Minibinder recognition of an HTH gntR-type domain-containing protein from Phytohabitans rumicis

Target sequence: MITLGCRTEAPETPMPIPMGYREIAADLRTRIEGGEYKRGEPLPTYRELAALYSVGITTMQRAIRELMFEGLVVGRQGKHLYVTEDAAP

Starting binder sequence: PSPLEIAVEALLRAREIFNDAYGYNLTPEDVLEEFERAAERRGLSEGSSLEDLYEAMAEAFKELYKRKGLKPFDEEDAAILREVLRETRREMQ

Structure prediction before any mutation:
């Protein structure tokens, strides 16, 4: 009848939870503040950033909007987002 | 939802992305009016395929960019539009 060997304590979790837009914004903010992207420098394109974080373009846009609201990122005529020149930590 | 409904939603989402990415101020009215003109030029209707509607959407942004003196609508912009359309279709279906 019953056998009780070792118990499995940890549930087996599937894939990690995908990053939400706020987590992406926080990570990108850290990269900017850490100097990976300097003031006045272009950021990767929307498609490149979406690929970096493995998210869709609309999720990436929401993350970028957080940084734009904070004044860290600005869109300029043309294809590039830029780190703002006037932002001070 | 109909292919037209999907296309219109994607058009409006792409507008927001382009505004954010490039610092533009395209209004919903701007893109809808230009899309209607492009669809009319192409003879499209409610029953048109998403591929034909995509072509009208791309034409709409090309003409709008030109009318407002913006940079030419290029292959990267077209790729963004296509990805937005795919995401929108997936979400609405």
């Amino acid at each position: 009848m019953i056998t009780l060997g070792c118990r499995t304590e940890a549930p087996e979790t599937p894939m990690p939870i995908p990053m939400g837009y706020r987590e992406i914004a926080a990570d990108l903010r850290t990269r900017i503040e850490g100097g990976e992207y300097k003031r006045g420098e272009p950021l990767p394109t929307y498609r490149e950033l979406a690929a970096l974080y493995s998210v869709g373009i609309t999720t990436m846009q929401r993350a970028i909007r957080e940084l734009m609201f904070e004044g860290l990122v600005v869109g300029r005529q043309g294809k590039h987002l830029y780190v703002t020149e006037d932002a001070a930590p | 939802p109909s292919p037209l409904e999907i296309a219109v939603e994607a058009l409006l989402r792409a507008r927001e992305i382009f505004n954010d990415a490039y610092g533009y101020n395209l209004t919903p009215e701007d893109v809808l009016e230009e899309f209607e003109r492009a669809a009319e030029r192409r003879g499209l209707s409610e029953g048109s395929s998403l591929e034909d509607l995509y072509e009208a959407m791309a034409e709409a942004f090309k003409e709008l960019y030109k009318r407002k003196g913006l940079k030419p609508f290029d292959e990267e912009d077209a790729a963004i539009l296509r990805e937005v359309l795919r995401e929108t279709r997936r979400e609405m279906q």

All structures were generated by a model, and the effects on binding were predicted from those interfaces rather than measured.

1. The binder edit A21W was predicted to weaken binding. The loop alanine had touched only target Y46, while tryptophan also reached target L49, I64 and L81. Binder I80, however, lost contact with target R47. The patch appeared to admit a ring, but the bulky indole may have disturbed the fit elsewhere. The starting design remained the parent.

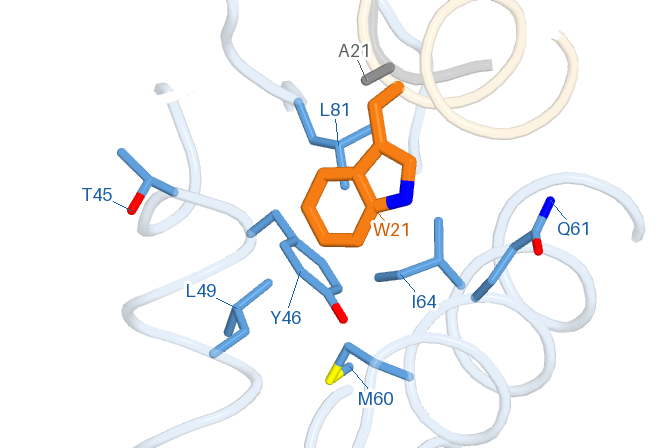
A21W near target Y46, L49, I64 and L81, with the old binder laid onto the new pose, the old side chain gray, the new one orange and target residues blue. Each close-up shows one of several predicted models, with close polar atoms joined by dashes; the text goes by what most predictions agree on, which may be fewer bonds.

2. With E76L, predicted affinity fell sharply, and no reliable complex emerged. In the parent, this helix 4 glutamate had formed a salt bridge with target R47. Leucine cannot pair with a charge and probably made a poor neighbor for the arginine.

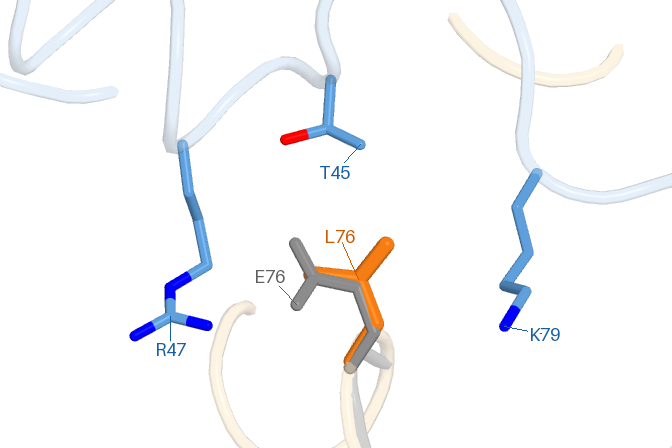
E76L laid onto the parent's pose, near target T45, R47 and K79.

3. The I17E+Y22S+Y24W candidate was far less likely to bind, by the model, and could not be placed with confidence. Binder I17 had rested against target Y46 and Q61, Y22 against target G78 and K79, and Y24 against target Q77. A charge at a nonpolar contact was one plausible cause, but the edits were not separated.

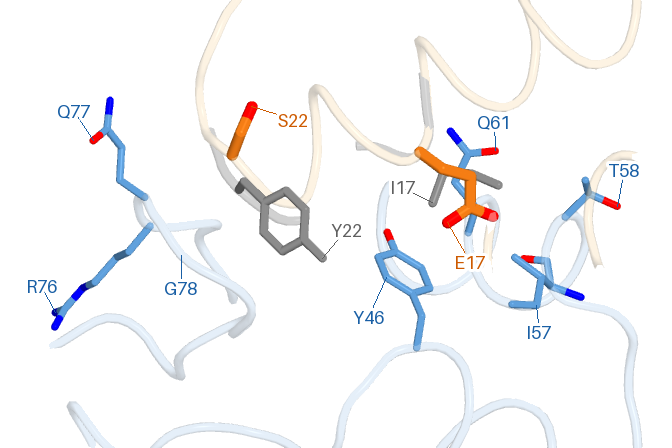
Y22S and I17E laid onto the parent's pose, near target Y46, Q61, Q77 and G78.

4. D20E was predicted to be tolerated, with little change in binding. Like aspartate, glutamate hydrogen-bonded to target Q61, paired with target R65 and touched target M68. The carboxylate seemed to matter more than the length of the chain carrying it. The parent kept D20.

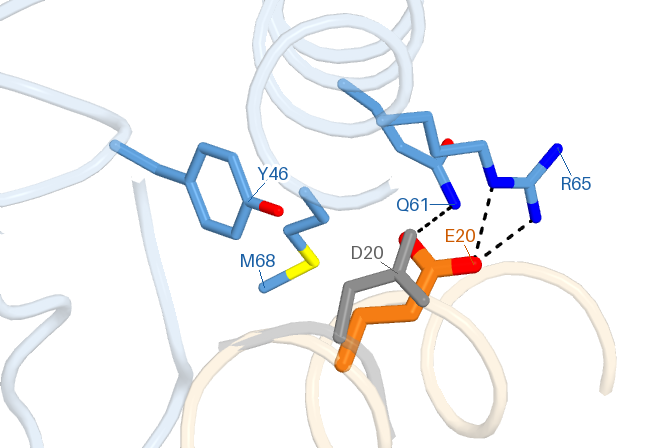
D20E among target Y46, Q61, R65 and M68.

5. Y54F left predicted affinity about the same and was not adopted. Neither ring at this helix 3 position made steady contact with the target, so removing the hydroxyl took away no interface bond.

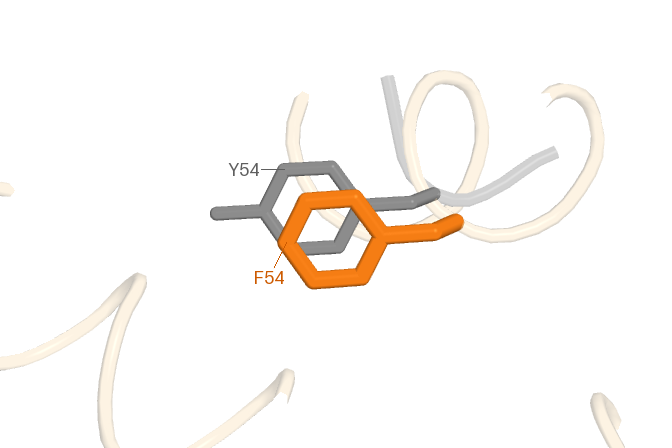
Y54F, with no target residue close enough to be drawn.

6. I17S+D20W+D74Y was predicted to be severely damaging and gave no dependable binding arrangement. Serine removed much of the nonpolar side chain that had met target Y46 and Q61, and tryptophan removed the charge facing target R65. Binder D74 had made no lasting target contact. The helix 1 edits were the likelier causes, though neither was isolated.

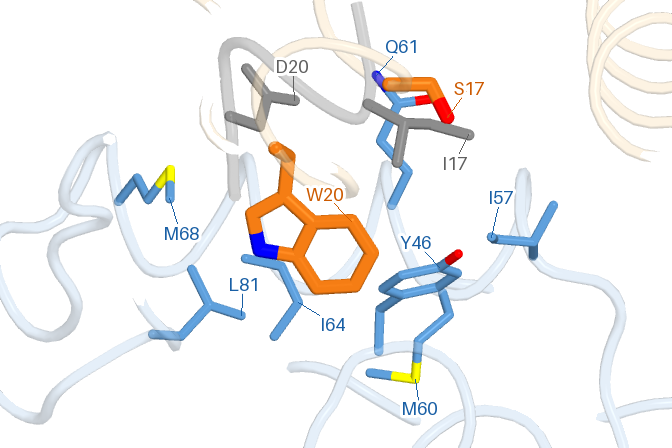
D20W and I17S near target Y46, I57, Q61 and M68.

7. Predicted affinity rose with Y22E+A79W+V84M, which became the parent. Binder E22 kept the backbone hydrogen bond to target Q77 and added bonds to the backbone of target G78 and K79. On helix 4, W79 reached target I57 as well as R47, and M84 settled against I57, which valine had only grazed. Binder E76 and E83 lost their salt bridges to target R47, so the new hydrogen bonds and nonpolar contacts together apparently outweighed those pairings.

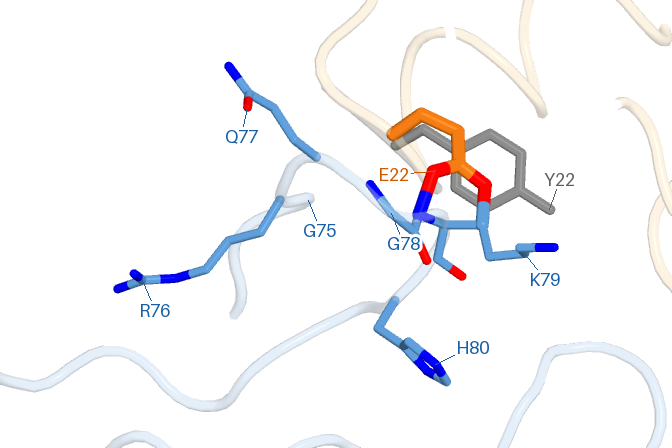
Y22E beside target Q77, G78 and K79.

8. I80W+E83F made binding far less likely, by the model, leaving no credible pose. In the parent, binder I80 had touched target Y46 and E83 had touched target I57. Adding large rings next to binder W79 may have overcrowded this face of helix 4.

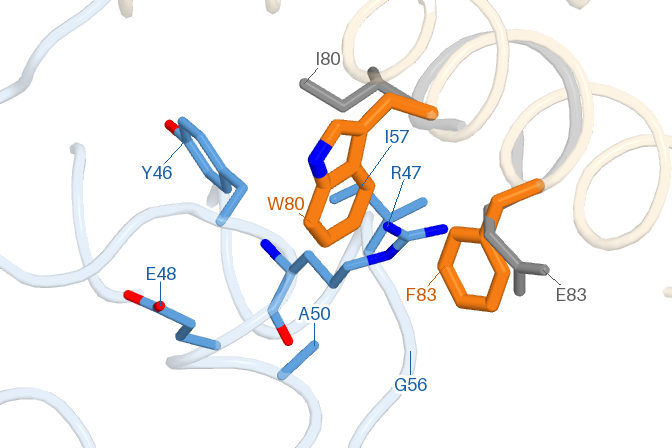
I80W and E83F laid onto the parent's pose, near target Y46, R47 and I57.

9. D20N+P72A+E87N was predicted to weaken binding greatly, and the model settled on no convincing complex. Binder D20 had paired with target R65, while E87 had hydrogen-bonded to the backbone of target I57 and T58 and to the T58 side chain. Such exposed backbone NH groups near the start of a helix generally suit a carboxylate. Neutralizing both acids plausibly removed these anchors, although binder P72, which had no steady target contact, could have mattered for loop shape.

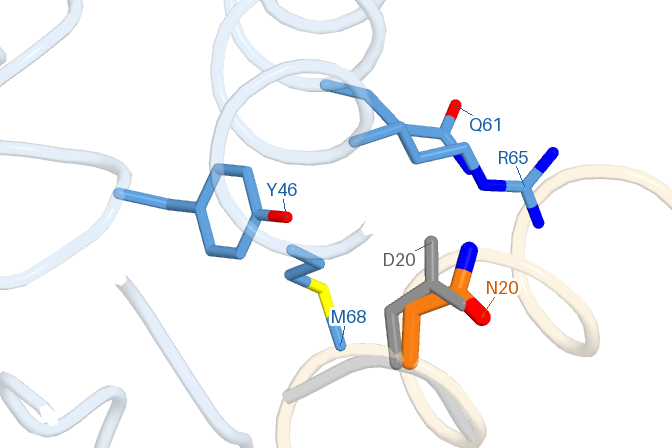
D20N laid onto the parent's pose, near target Q61, R65 and M68.

10. W79Q alone caused a steep fall in predicted affinity. Glutamine still touched target R47 but no longer reached target I57, and restoring the salt bridge from binder E76 to R47 did not compensate. In this parent, the indole's broad surface spanning both target residues appeared to be important.

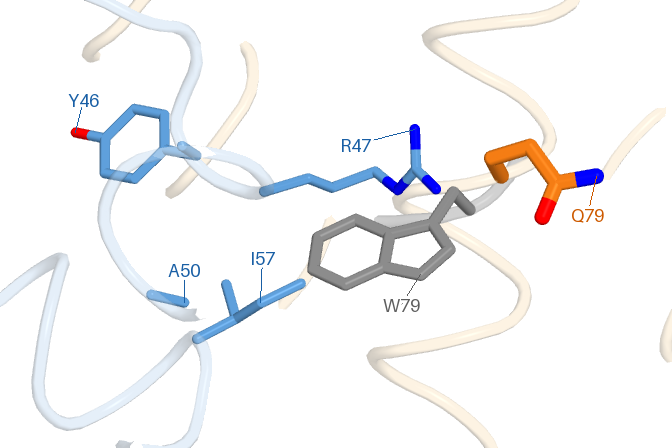
W79Q near target R47 and I57.

11. The E22Y+W79M candidate was less likely to bind, by the model. Tyrosine stayed against target K79 but lost the hydrogen bonds to the backbone of target Q77, G78 and K79. Methionine touched target R47 without reaching I57, although binder I80 now met both. Either edit could have contributed to the decline.

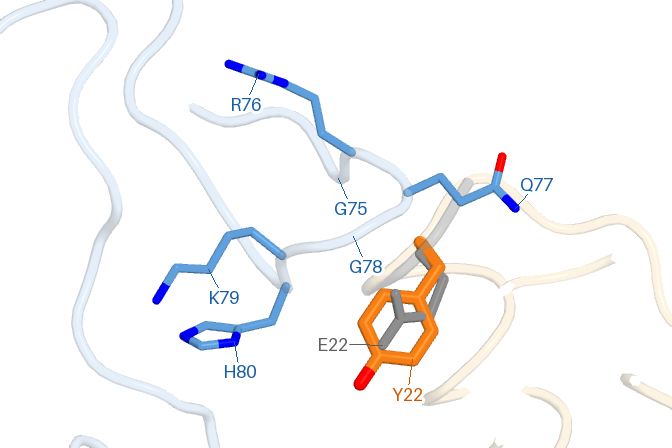
E22Y beside target Q77, G78 and K79.

12. Y65F was predicted to strengthen binding and was carried into the parent. Neither side chain at this helix 3 position steadily touched the target. Binder A21 gained contact with target G75 and R76, while E22 exchanged its hydrogen bonds to the target loop for contact with target V74. Losing the hydroxyl may have altered the binder's internal packing, but the contacts did not explain the gain.

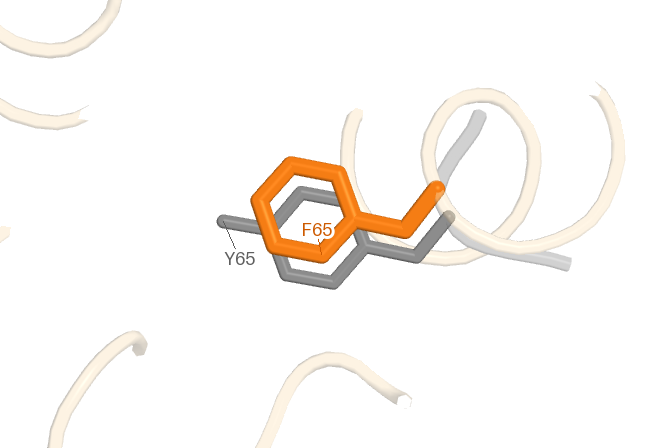
Y65F, with no target residue near enough to be shown.

13. For K71D+W79A+E83D, predicted affinity dropped steeply. Binder K71 had contacted target Q77, whereas aspartate engaged target G78 and K79. Alanine kept only target R47 of the surface that tryptophan had covered, which included Y46 and I57. Binder D83 paired with target R47 in place of touching I57. The new polar contacts apparently did not repay the lost nonpolar ones.

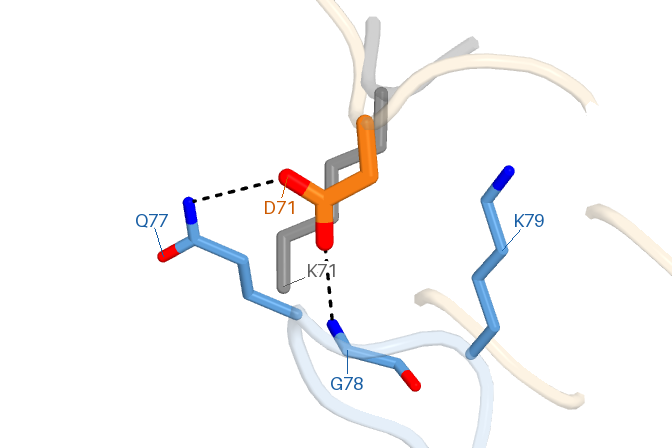
K71D beside target Q77, G78 and K79.

14. D20Y+Y24E+I80Q was predicted to be highly damaging. Binder Y20 reached target Y46, M68 and L81 but gave up the bonds to target Q61 and R65. Binder E24 lost tyrosine's hold on target Q77 and G78, and Q80 touched target I57 instead of Y46. The result was consistent with a need for an acid at binder position 20, without isolating it.

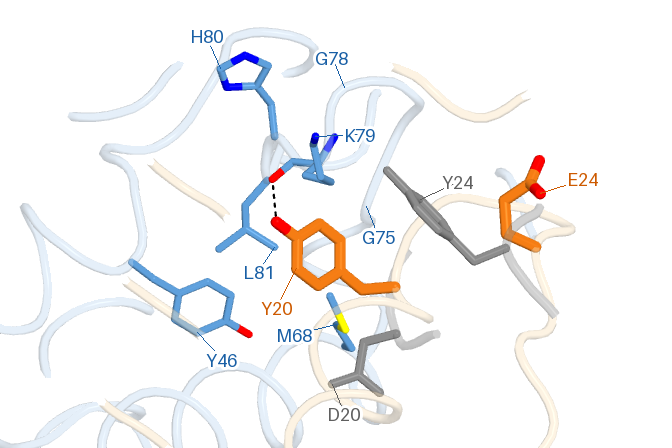
D20Y and Y24E near target Y46, M68, G78, K79 and L81.

15. With D74Q+W79D, the binder was much less likely to bind, by the model, and its pose shifted. Binder Q74 made a hydrogen bond to target K79 where aspartate had made a salt bridge. Binder D79 paired with target R47 but left Y46 and I57. Again, pairing with R47 seemed a poor substitute for a broad nonpolar contact.

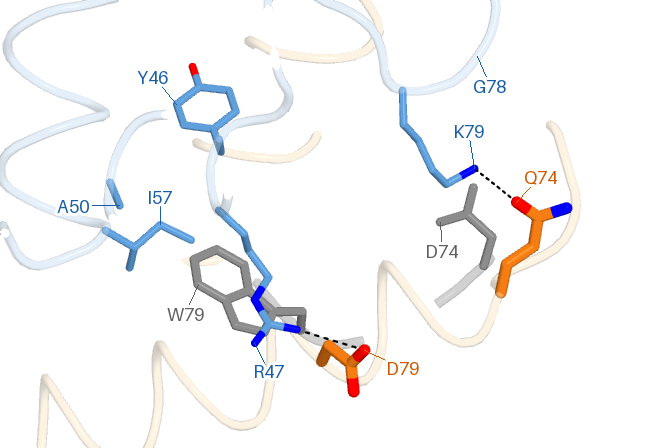
W79D and D74Q near target Y46, R47, I57 and K79.

16. E16D+W79A lowered predicted affinity. Binder E16 had only brushed target Q61 and R65, while D16 formed a salt bridge with R65 and bonded to Q61 through its backbone. Alanine, however, gave up tryptophan's contacts with target Y46 and I57, and binder D20 lost contact with target M68. These losses presumably exceeded the gains.

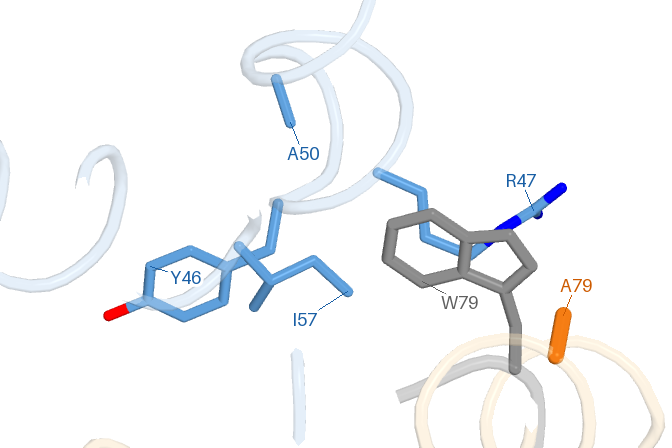
W79A near target Y46, R47 and I57.

17. A21Y+W79A was predicted to be advantageous and replaced the parent. Binder A21 had touched target G75 and R76, whereas tyrosine lay among target Y46, G75, K79, H80 and L81. Binder A79 touched only target R47, but D20 gained a hydrogen bond to target Y46. Since every earlier candidate lacking its parent's W79 had lost predicted affinity, tyrosine probably supplied the gain, though it was never tested alone. It may have fitted better than tryptophan at position 21, but that edit had been made in a different parent.

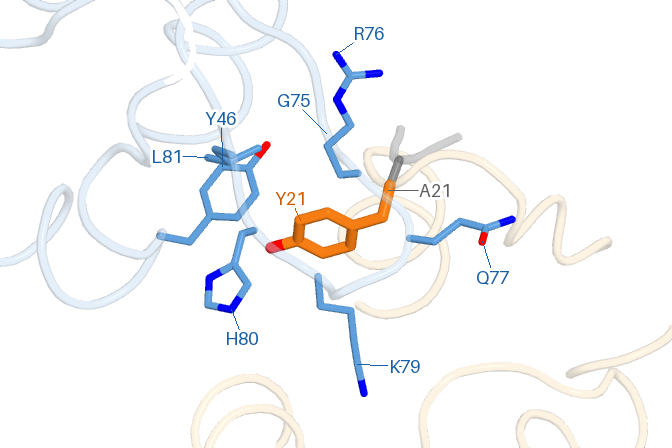
A21Y among target Y46, G75, K79, H80 and L81.

The last candidate was the best overall and was far more likely to bind than the starting design, by the model, with a confidently predicted interface. It carried A21Y+Y22E+Y65F+V84M, with position 79 back at alanine.

Final binder sequence: PSPLEIAVEALLRAREIFNDYEGYNLTPEDVLEEFERAAERRGLSEGSSLEDLYEAMAEAFKELFKRKGLKPFDEEDAAILREMLRETRREMQ

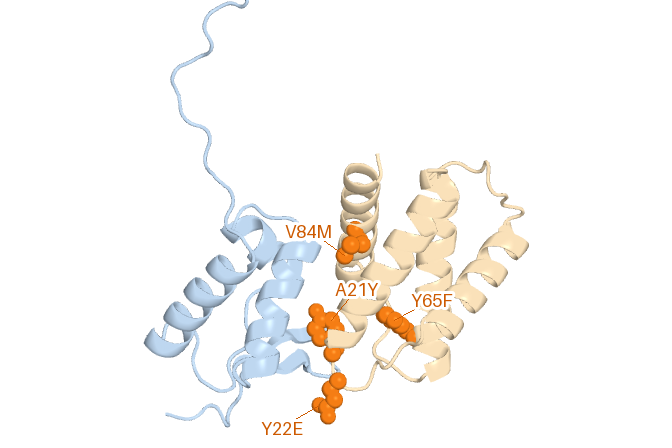
The final complex, with the target pale blue, the binder pale orange and side chains that differ from the start as orange spheres.

The predictions favored a binder with acidic anchors flanking a nonpolar center. Binder D20, for which glutamate was tolerated in the starting design, engaged target Q61 and R65 alongside E16. Binder E87 bonded to target T58 and the backbone of I57. Between these anchors, binder I17 covered target Y46 and I57, M84 met I57, and Y21 occupied the patch by target Y46 and L81.

At the edges, binder E22 paired with target R76, Y24 lay against target Q77 and K79, and D77 paired with K79. Binder E76 faced target R47, where an acid was preferred to leucine, although the salt bridge itself was not always needed. Binder position 79 favored tryptophan while position 21 was alanine, but accepted alanine alongside Y21. Phenylalanine at binder position 65 appeared to help indirectly.

The predictions argued against tryptophan at binder position 21, leucine at 76, and replacing W79 without a compensating contact. On the weaker evidence of combined edits, they also disfavored polar residues at 17, neutral residues at 20 and 87, and large rings at 80 and 83.